The starting design was a 68-residue minibinder that lay with three β-strands against its target, an aminomethyltransferase folate-binding domain-containing protein from Hyphomicrobiales. All structures and binding outcomes here were computational predictions, not experimental measurements.

Target sequence: MRDFPLFPRAALTSARATRFGASLILQPLPEGHVLQVFSAKGMADIRSSLFEISDGTTHAVRAASPGQWFVVGDRPLSAQEFLTIESRLEGRAVLVDQSHGRVRIGVSGSGAEALLAKGTAVDVEERSFKAGQTAMTLVGHISVHLTRVAPDGFEILVLRSFAEDLWNDLNRMSVEFN

Starting binder: MEYVKVSSQLIQLSENRYLLYIYIEKYDEDGKKTESIFQEIIVTKDEAKETILNLLEENYPEYEIIFS

A model of the two together, with the target as the first chain:
Amino acid sequence: MRDFPLFPRAALTSARATRFGASLILQPLPEGHVLQVFSAKGMADIRSSLFEISDGTTHAVRAASPGQWFVVGDRPLSAQEFLTIESRLEGRAVLVDQSHGRVRIGVSGSGAEALLAKGTAVDVEERSFKAGQTAMTLVGHISVHLTRVAPDGFEILVLRSFAEDLWNDLNRMSVEFN
Amino acid sequence: MEYVKVSSQLIQLSENRYLLYIYIEKYDEDGKKTESIFQEIIVTKDEAKETILNLLEENYPEYEIIFS
């Protein structure tokens, strides 16, 4: 039986930002932090409390399922920072650190909406899916959490184990935008 | 002919409150992966097995199920 040394690796380590014509960019985003937050039973809306513990970026706090949120940012949290956040939310929410369990992918450009419309049943037109809005959906046949983060920009959260397949699917779907 | 592989994890959030992760990968008759599905459900400990089985029966009633 041979043991190989295991080194921490980011998912999508060989992926790079890829442009398709003038209209579309697919981008692996920094792992940063992805905190999954579960409101305590019977707790009122905690969105403002989550923004206070976030990095303050406009869409750092993202809705997921009822009573669930993601707090997302580009910079990794130290163990001490995580414990401090956990302490500040004690009694109001439980945190699960998904920073290494979920992969962040950016989809941006004037063609981003059209690309996603090919892959998801969610109506992603801006009238129906405004900046800051989220959906738990499929892209292609892969479960994701989708956020519109800008007029021409979306961010996908996907399980680490599904990420390479999703990345490849997105690139394949994007070829027509060249 | 077609089959699904299923795995799950149970993470305790608080007393008698667990996060059930369910991972489902669907394969066609040629062995090609055609779906990658992830569900997260809040359960009590005793509910976990039944929840998985009900989800599979509702969504994959005619598939061979492989638990991993």
């Amino acid at each position: 039986m041979r043991d190989f040394p295991l080194f921490p690796r980011a998912a999508l380590t060989s992926a790079r930002a890829t442009r398709f014509g003038a209209s579309l960019i697919l981008q692996p985003l920094p792992e940063g932090h992805v905190l999954q937050v579960f409101s305590a039973k019977g707790m009122a809306d905690i969105r403002s409390s989550l923004f206070e513990i976030s990095d303050g970026t406009t869409h750092a706090v993202r809705a997921a399922s009822p009573g669930q949120w993601f707090v997302v940012g580009d910079r990794p949290l130290s163990a001490q920072e995580f414990l401090t956040i956990e302490s500040r939310l004690e009694g109001r929410a439980v945190l699960v650190d998904q920073s290494h369990g979920r992969v962040r992918i950016g989809v941006s450009g004037s063609g981003a909406e059209a690309l996603l419309a090919k892959g998801t049943a969610v109506d992603v037109e801006e009238r129906s899916f405004k900046a800051g809005q989220t959906a738990m959906t499929l892209v292609g046949h892969i479960s994701v959490h989708l956020t519109r983060v800008a007029p021409d920009g979306f961010e996908i959260l996907v399980l680490r184990s599904f990420a390479e397949d999703l990345w490849n699917d997105l690139n394949r779907m994007s070829v027509e935008f060249n | 002919m077609e089959y699904v592989k299923v795995s799950s994890q149970l993470i305790q959030l608080s007393e008698n409150r667990y996060l059930l992760y369910i991972y489902i990968e669907k394969y066609d008759e040629d062995g090609k992966k055609t779906e990658s599905i992830f569900q997260e459900i809040i359960v009590t400990k005793d509910e976990a097995k039944e929840t998985i089985l009900n989800l599979l029966e509702e969504n994959y009633p005619e598939y061979e199920i492989i638990f991993s």

The binder's third strand formed backbone hydrogen bonds, from S36 to target H141 and S143 and from binder F38 to target S143. Binder L13, L19 and I42, one from each strand, gathered around the target's own F38. Salt bridges joined binder E40 to target R102 and binder K33 to target D165. Each candidate was built on the best design so far, called the template.

The first candidate was I37Y/F38I, in the third strand, where binder I37 had rested on target L138 and binder F38 on target R102 and L159. It ranked far lower than the template. The model could not place it reliably, leaving no new contacts to interpret. Losing the flat ring at binder position 38 may have hurt, but so may the added bulk at 37.

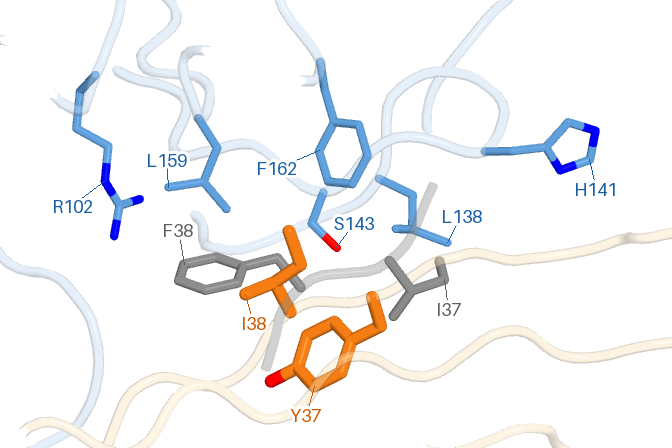
Binder I37Y/F38I near target R102, L138, H141, S143, L159 and F162, with old side chains gray, new ones orange and target residues blue. In every panel, a dashed line is a polar contact in that particular model; the discussion ignores those that don't recur across predictions.

L13M/Y21D altered the first two strands. Binder L13 had touched target F38 and V94, while binder Y21 had hydrogen-bonded to target Q36 and Q98. Predicted affinity fell sharply, and no dependable binding arrangement emerged. Aspartate is much shorter than tyrosine and a poor strand former, and methionine is more flexible than leucine, so either replacement could have loosened the fit.

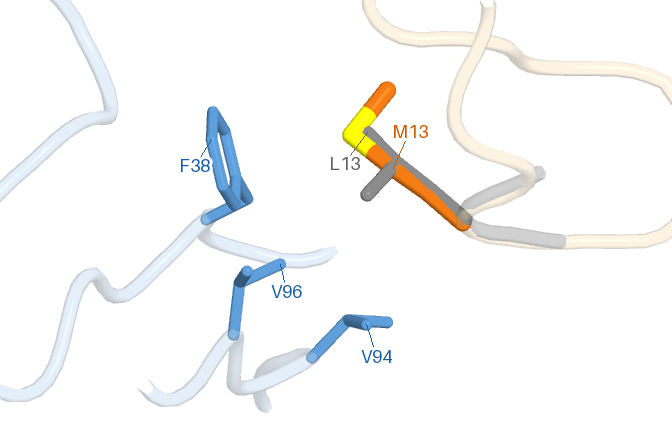
Binder L13M, overlaid on the template's pose, beside target F38, V94 and V96.

In R17L/I42Y, the binder exchanged an arginine that had hydrogen-bonded to the backbone of target S39 and an isoleucine that had leaned on target F38. This candidate ranked far lower, and its position on the target was uncertain. A leucine side chain cannot donate that hydrogen bond, and tyrosine may have been too large for the isoleucine's place.

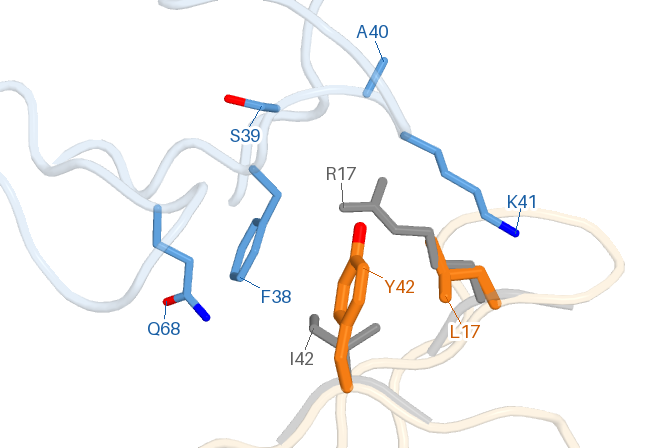
Binder R17L/I42Y, superimposed on the template's pose, with target F38, S39, A40, K41 and Q68.

S14D replaced a first-strand serine that had no persistent contact with the target. Predicted affinity rose, and the candidate became the template. The aspartate made no lasting contact either, so the interface contacts did not explain the gain.

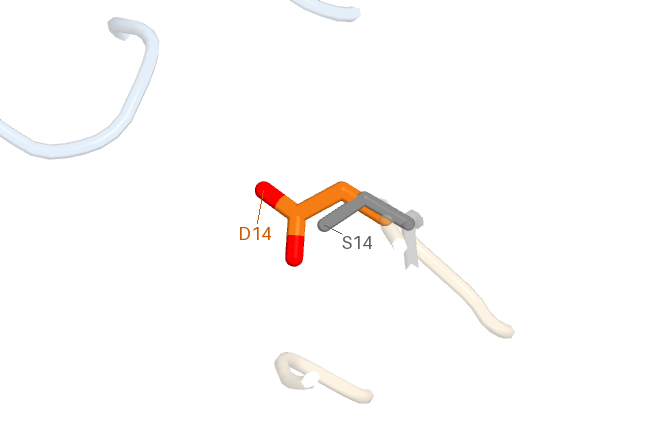
Binder S14D, with no target residue near enough to be drawn.

I37Q/F38I returned to the third-strand pair that lay against target L138, R102 and L159. The result ranked far below the template. Binder Q37 still met target L138, and I38 kept the backbone bond to target S143 and the contact with L159, but it no longer lay against R102. An aromatic ring can stack on arginine in a way isoleucine cannot, which may account for part of the loss, although the glutamine could also have contributed.

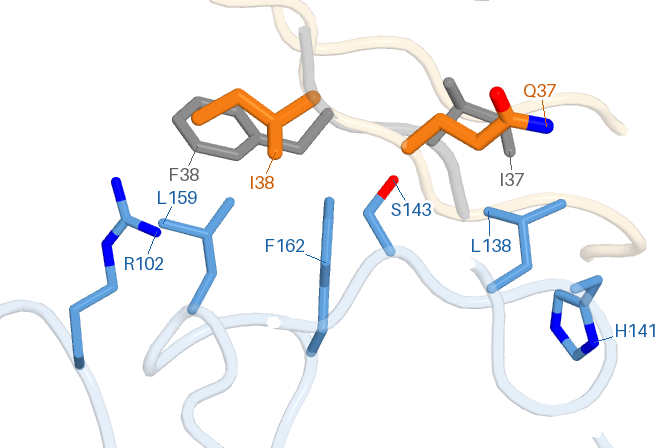
Binder I37Q/F38I among target R102, L138, H141, S143, L159 and F162.

The candidate I11W/F38N changed binder I11, which had only grazed target R2 from the first strand, along with the ring that covered target R102 and L159. Predicted affinity fell. W11 found no regular partner, while N38 held the backbone bond to target S143 and touched L159 and F162. The missing contact with target R102 was again a plausible cause, though it could not be separated from the effect of the tryptophan.

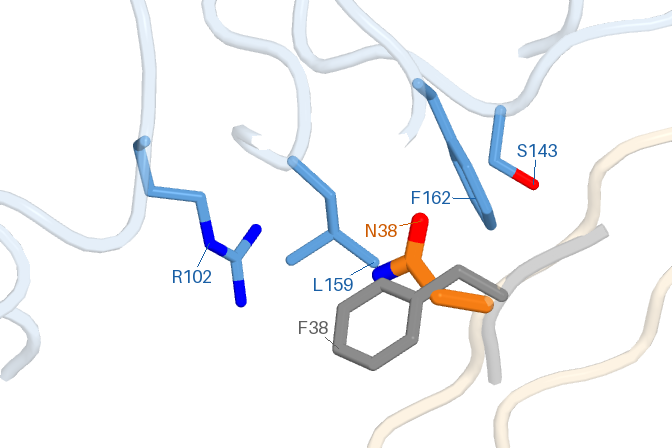
Binder F38N with target R102, S143, L159 and F162.

Y23H/S36M involved the second and third strands. Binder Y23 had sat against target L159, and binder S36, besides making its backbone bonds, had touched target I142 and F162. The candidate ranked higher, and both replacements were carried forward. H23 hydrogen-bonded to target S161 and met F162, which binder E25 ceased to press against. M36 preserved the serine's contacts and also reached target D165. The longer, nonpolar methionine may have filled this surface better, but the histidine's new bond was an equally possible source of the gain.

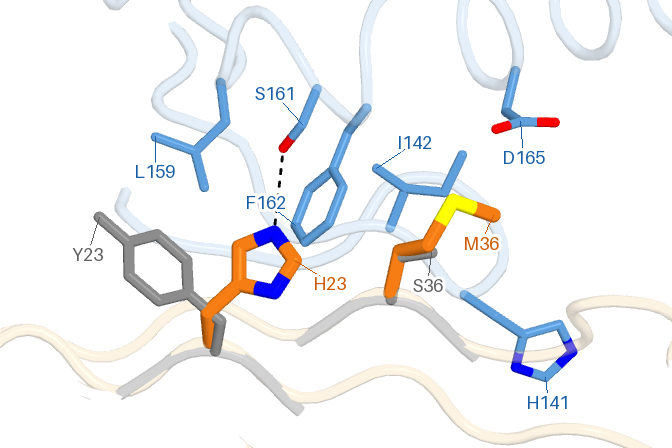
Binder Y23H/S36M beside target H141, I142, L159, S161, F162 and D165.

Next, L19F/M36S enlarged the second-strand leucine adjoining target F38 and restored serine where methionine had spanned target I142, F162 and D165. Predicted affinity dropped steeply, and the modeled complex was too uncertain to read. Since serine had been compatible with the starting interface, crowding by the new ring at binder position 19 seemed a likely contributor, perhaps compounded by the loss of methionine.

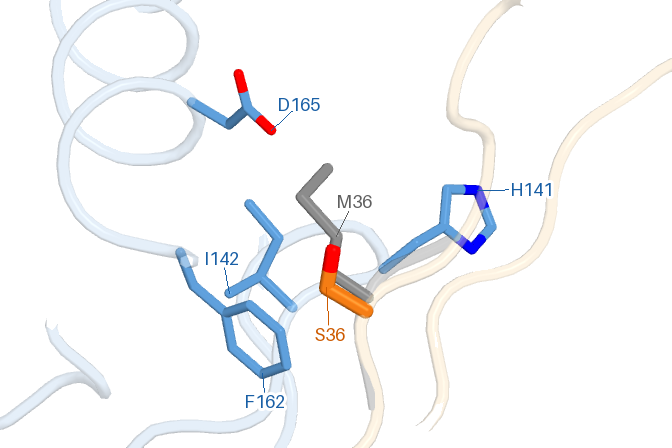
Binder M36S with target H141, I142, F162 and D165.

Y21Q/I37L replaced binder Y21, which in this template only brushed target R102, and binder I37, which rested on target L138. It ranked higher and was adopted as the template. Both new residues made only glancing contacts, Q21 with target Q98 and R102, and L37 with target L138, H141, S143 and F162. Elsewhere, binder I11 settled onto target V96, while binder H23 lost its contacts with target S161 and F162. A small shift of the whole sheet might have helped, but the local contacts offered no clear explanation.

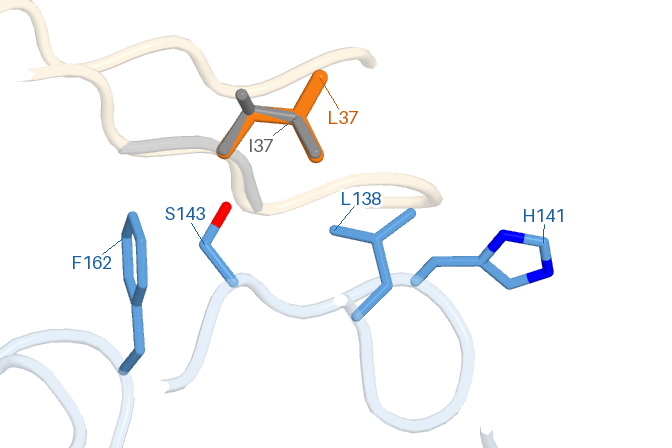
Binder I37L near target L138, H141, S143 and F162.

L13V shortened the first-strand leucine that bridged target F38 and V94. With this single replacement, predicted affinity fell. Valine still touched target F38 but no longer reached V94, suggesting that leucine's extra length was needed to cover both parts of this hydrophobic patch.

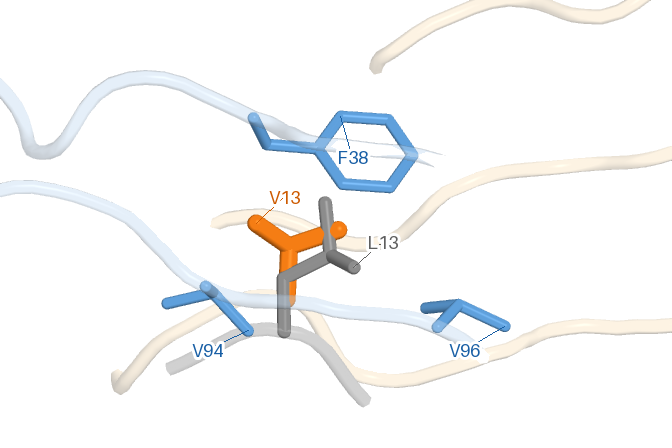
Binder L13V facing target F38, V94 and V96.

Both replacements in L19Y/E25D lay in the second strand, where binder L19 had contacted target F38 and binder E25 had skimmed target F162. The candidate ranked much lower. Y19 stayed against target F38, pressed on Q36 and hydrogen-bonded to Q36 and R102, while D25 remained marginal. The salt bridge from binder K33 to target D165 disappeared. The tyrosine may have intruded on polar residues that were already partners of binder E40, or the aspartate may have unsettled its strand and the nearby loop. In either case, the added hydrogen bonds did not compensate.

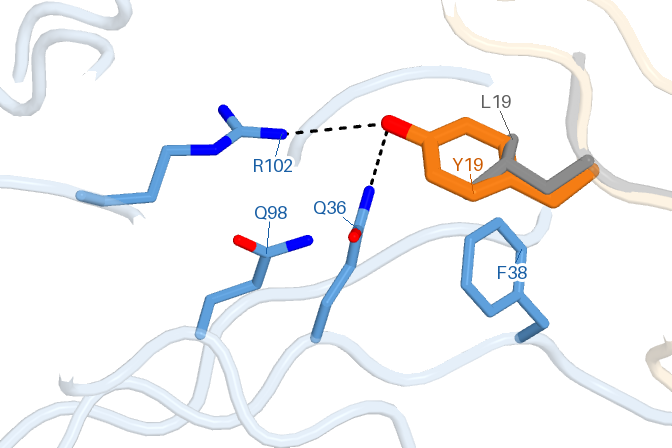
Binder L19Y with target Q36, F38, Q98 and R102.

S68N changed the binder's C-terminal residue, a loop serine with no sustained target contact. The ranking was essentially unchanged, and the template was retained. Asparagine also stayed clear of the target, as might be expected of a mild polar exchange outside the interface.

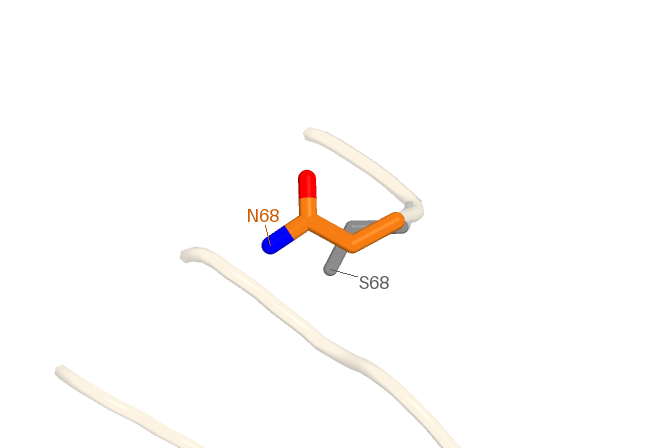
Binder S68N, with no target residue within drawing distance.

L37T/F38D put polar residues in place of the lightly engaged binder L37 and the phenylalanine lying on target R102 and L159. It ranked lower than the template. T37 made the same faint contacts as leucine, and D38 retained the backbone bond to target S143 and the contact with L159. Despite its negative charge, the aspartate formed no salt bridge with target R102, so the reach and flat face of the ring probably suited this site better than a short acidic group.

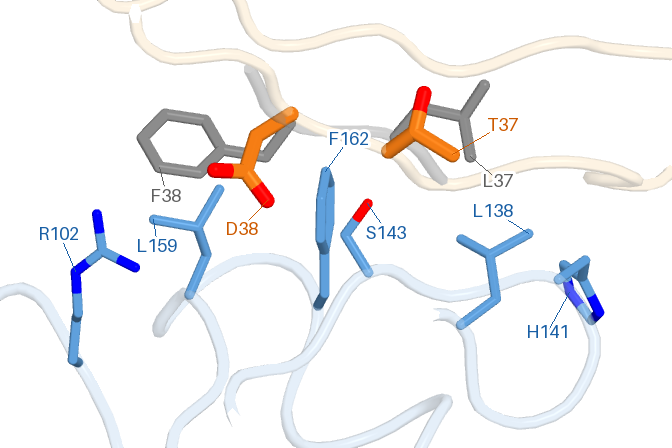
Binder L37T/F38D alongside target R102, L138, H141, S143, L159 and F162.

L19K/I42F replaced two of the aliphatic binder residues surrounding target F38. A large fall in predicted affinity followed. K19 still lay against that ring, but F42 had no consistent target contact. Binder I11 now touched target F38, binder R17 met target K41, and binder E40 gained a hydrogen bond to target Q68 while losing its salt bridge to R102. Introducing both charge and bulk into the nonpolar cluster appeared to have pushed the interface into a poorer arrangement.

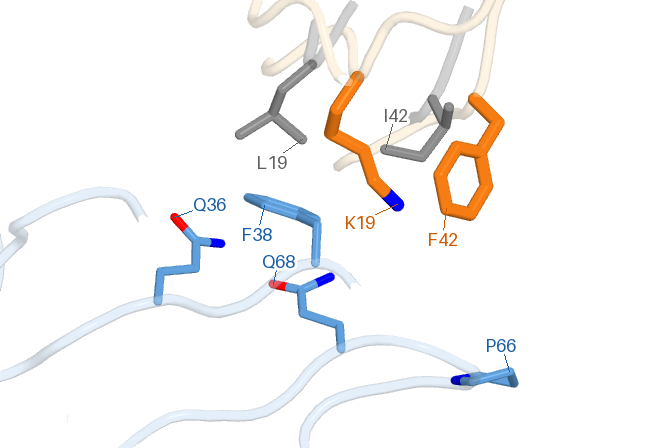
Binder L19K/I42F near target Q36, F38, P66 and Q68.

L37K/E40K placed two lysines in the third strand. Binder L37 had lightly touched the region around target L138, and binder E40 had hydrogen-bonded to target Q36 and paired with R102. The candidate ranked far lower and could not be positioned with any certainty. Repulsion between binder K40 and target R102 was the simplest inference, though K37 was never examined alone.

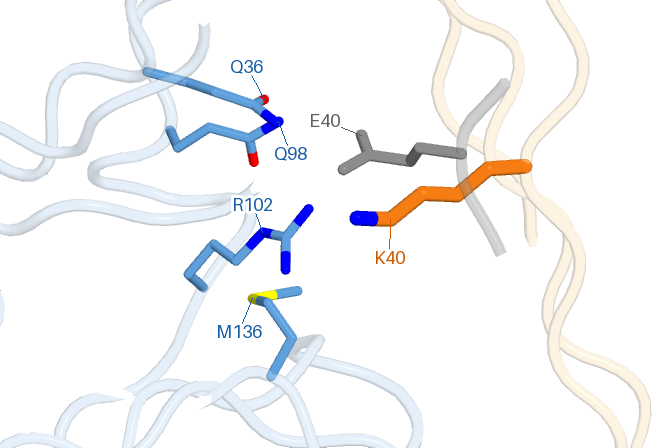
Binder E40K with target Q36, Q98, R102 and M136.

The best design overall was the template carrying S14D/Y21Q/Y23H/S36M/I37L. It ranked far higher than the starting design, and its interface was predicted with confidence.

Final binder: MEYVKVSSQLIQLDENRYLLQIHIEKYDEDGKKTEMLFQEIIVTKDEAKETILNLLEENYPEYEIIFS

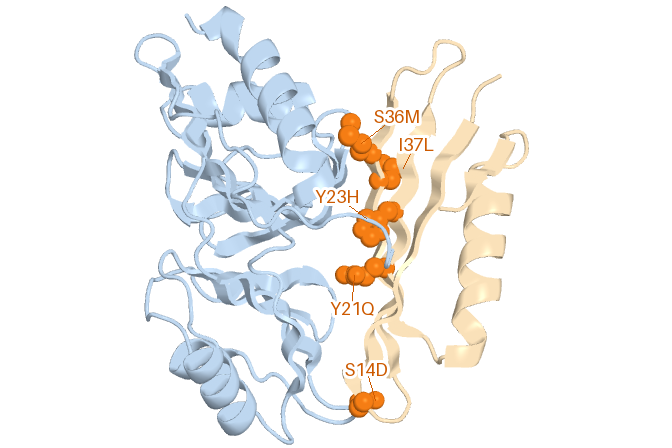
The whole final complex, with the target pale blue, the binder pale orange and the side chains that differ from the start as orange spheres.

Taken together, the predictions favored a binder whose third strand bonded through its backbone to target H141 and S143. Along that strand, they preferred methionine at position 36 over target I142, F162 and D165, phenylalanine at 38 against target R102 and L159, and glutamate at 40 to engage target Q36 and R102. The methionine's gain came jointly with binder H23, which finally rested on target L159. Around target F38, they favored an aliphatic cluster of binder L13, L19 and I42, with L13 long enough to reach target V94 and neighboring I11 covering target V96. Binder R17 and K33 supplied polar links to target S39 and D165. Binder D14 and the Q21/L37 pair were also preferred, for reasons the contacts left unclear.

The predictions argued against shortening binder L13. On the less direct evidence of paired replacements, they also disfavored removing the ring at binder position 38, reversing the charge at 40, placing an aromatic or lysine side chain at 19, and placing an aromatic one at 42.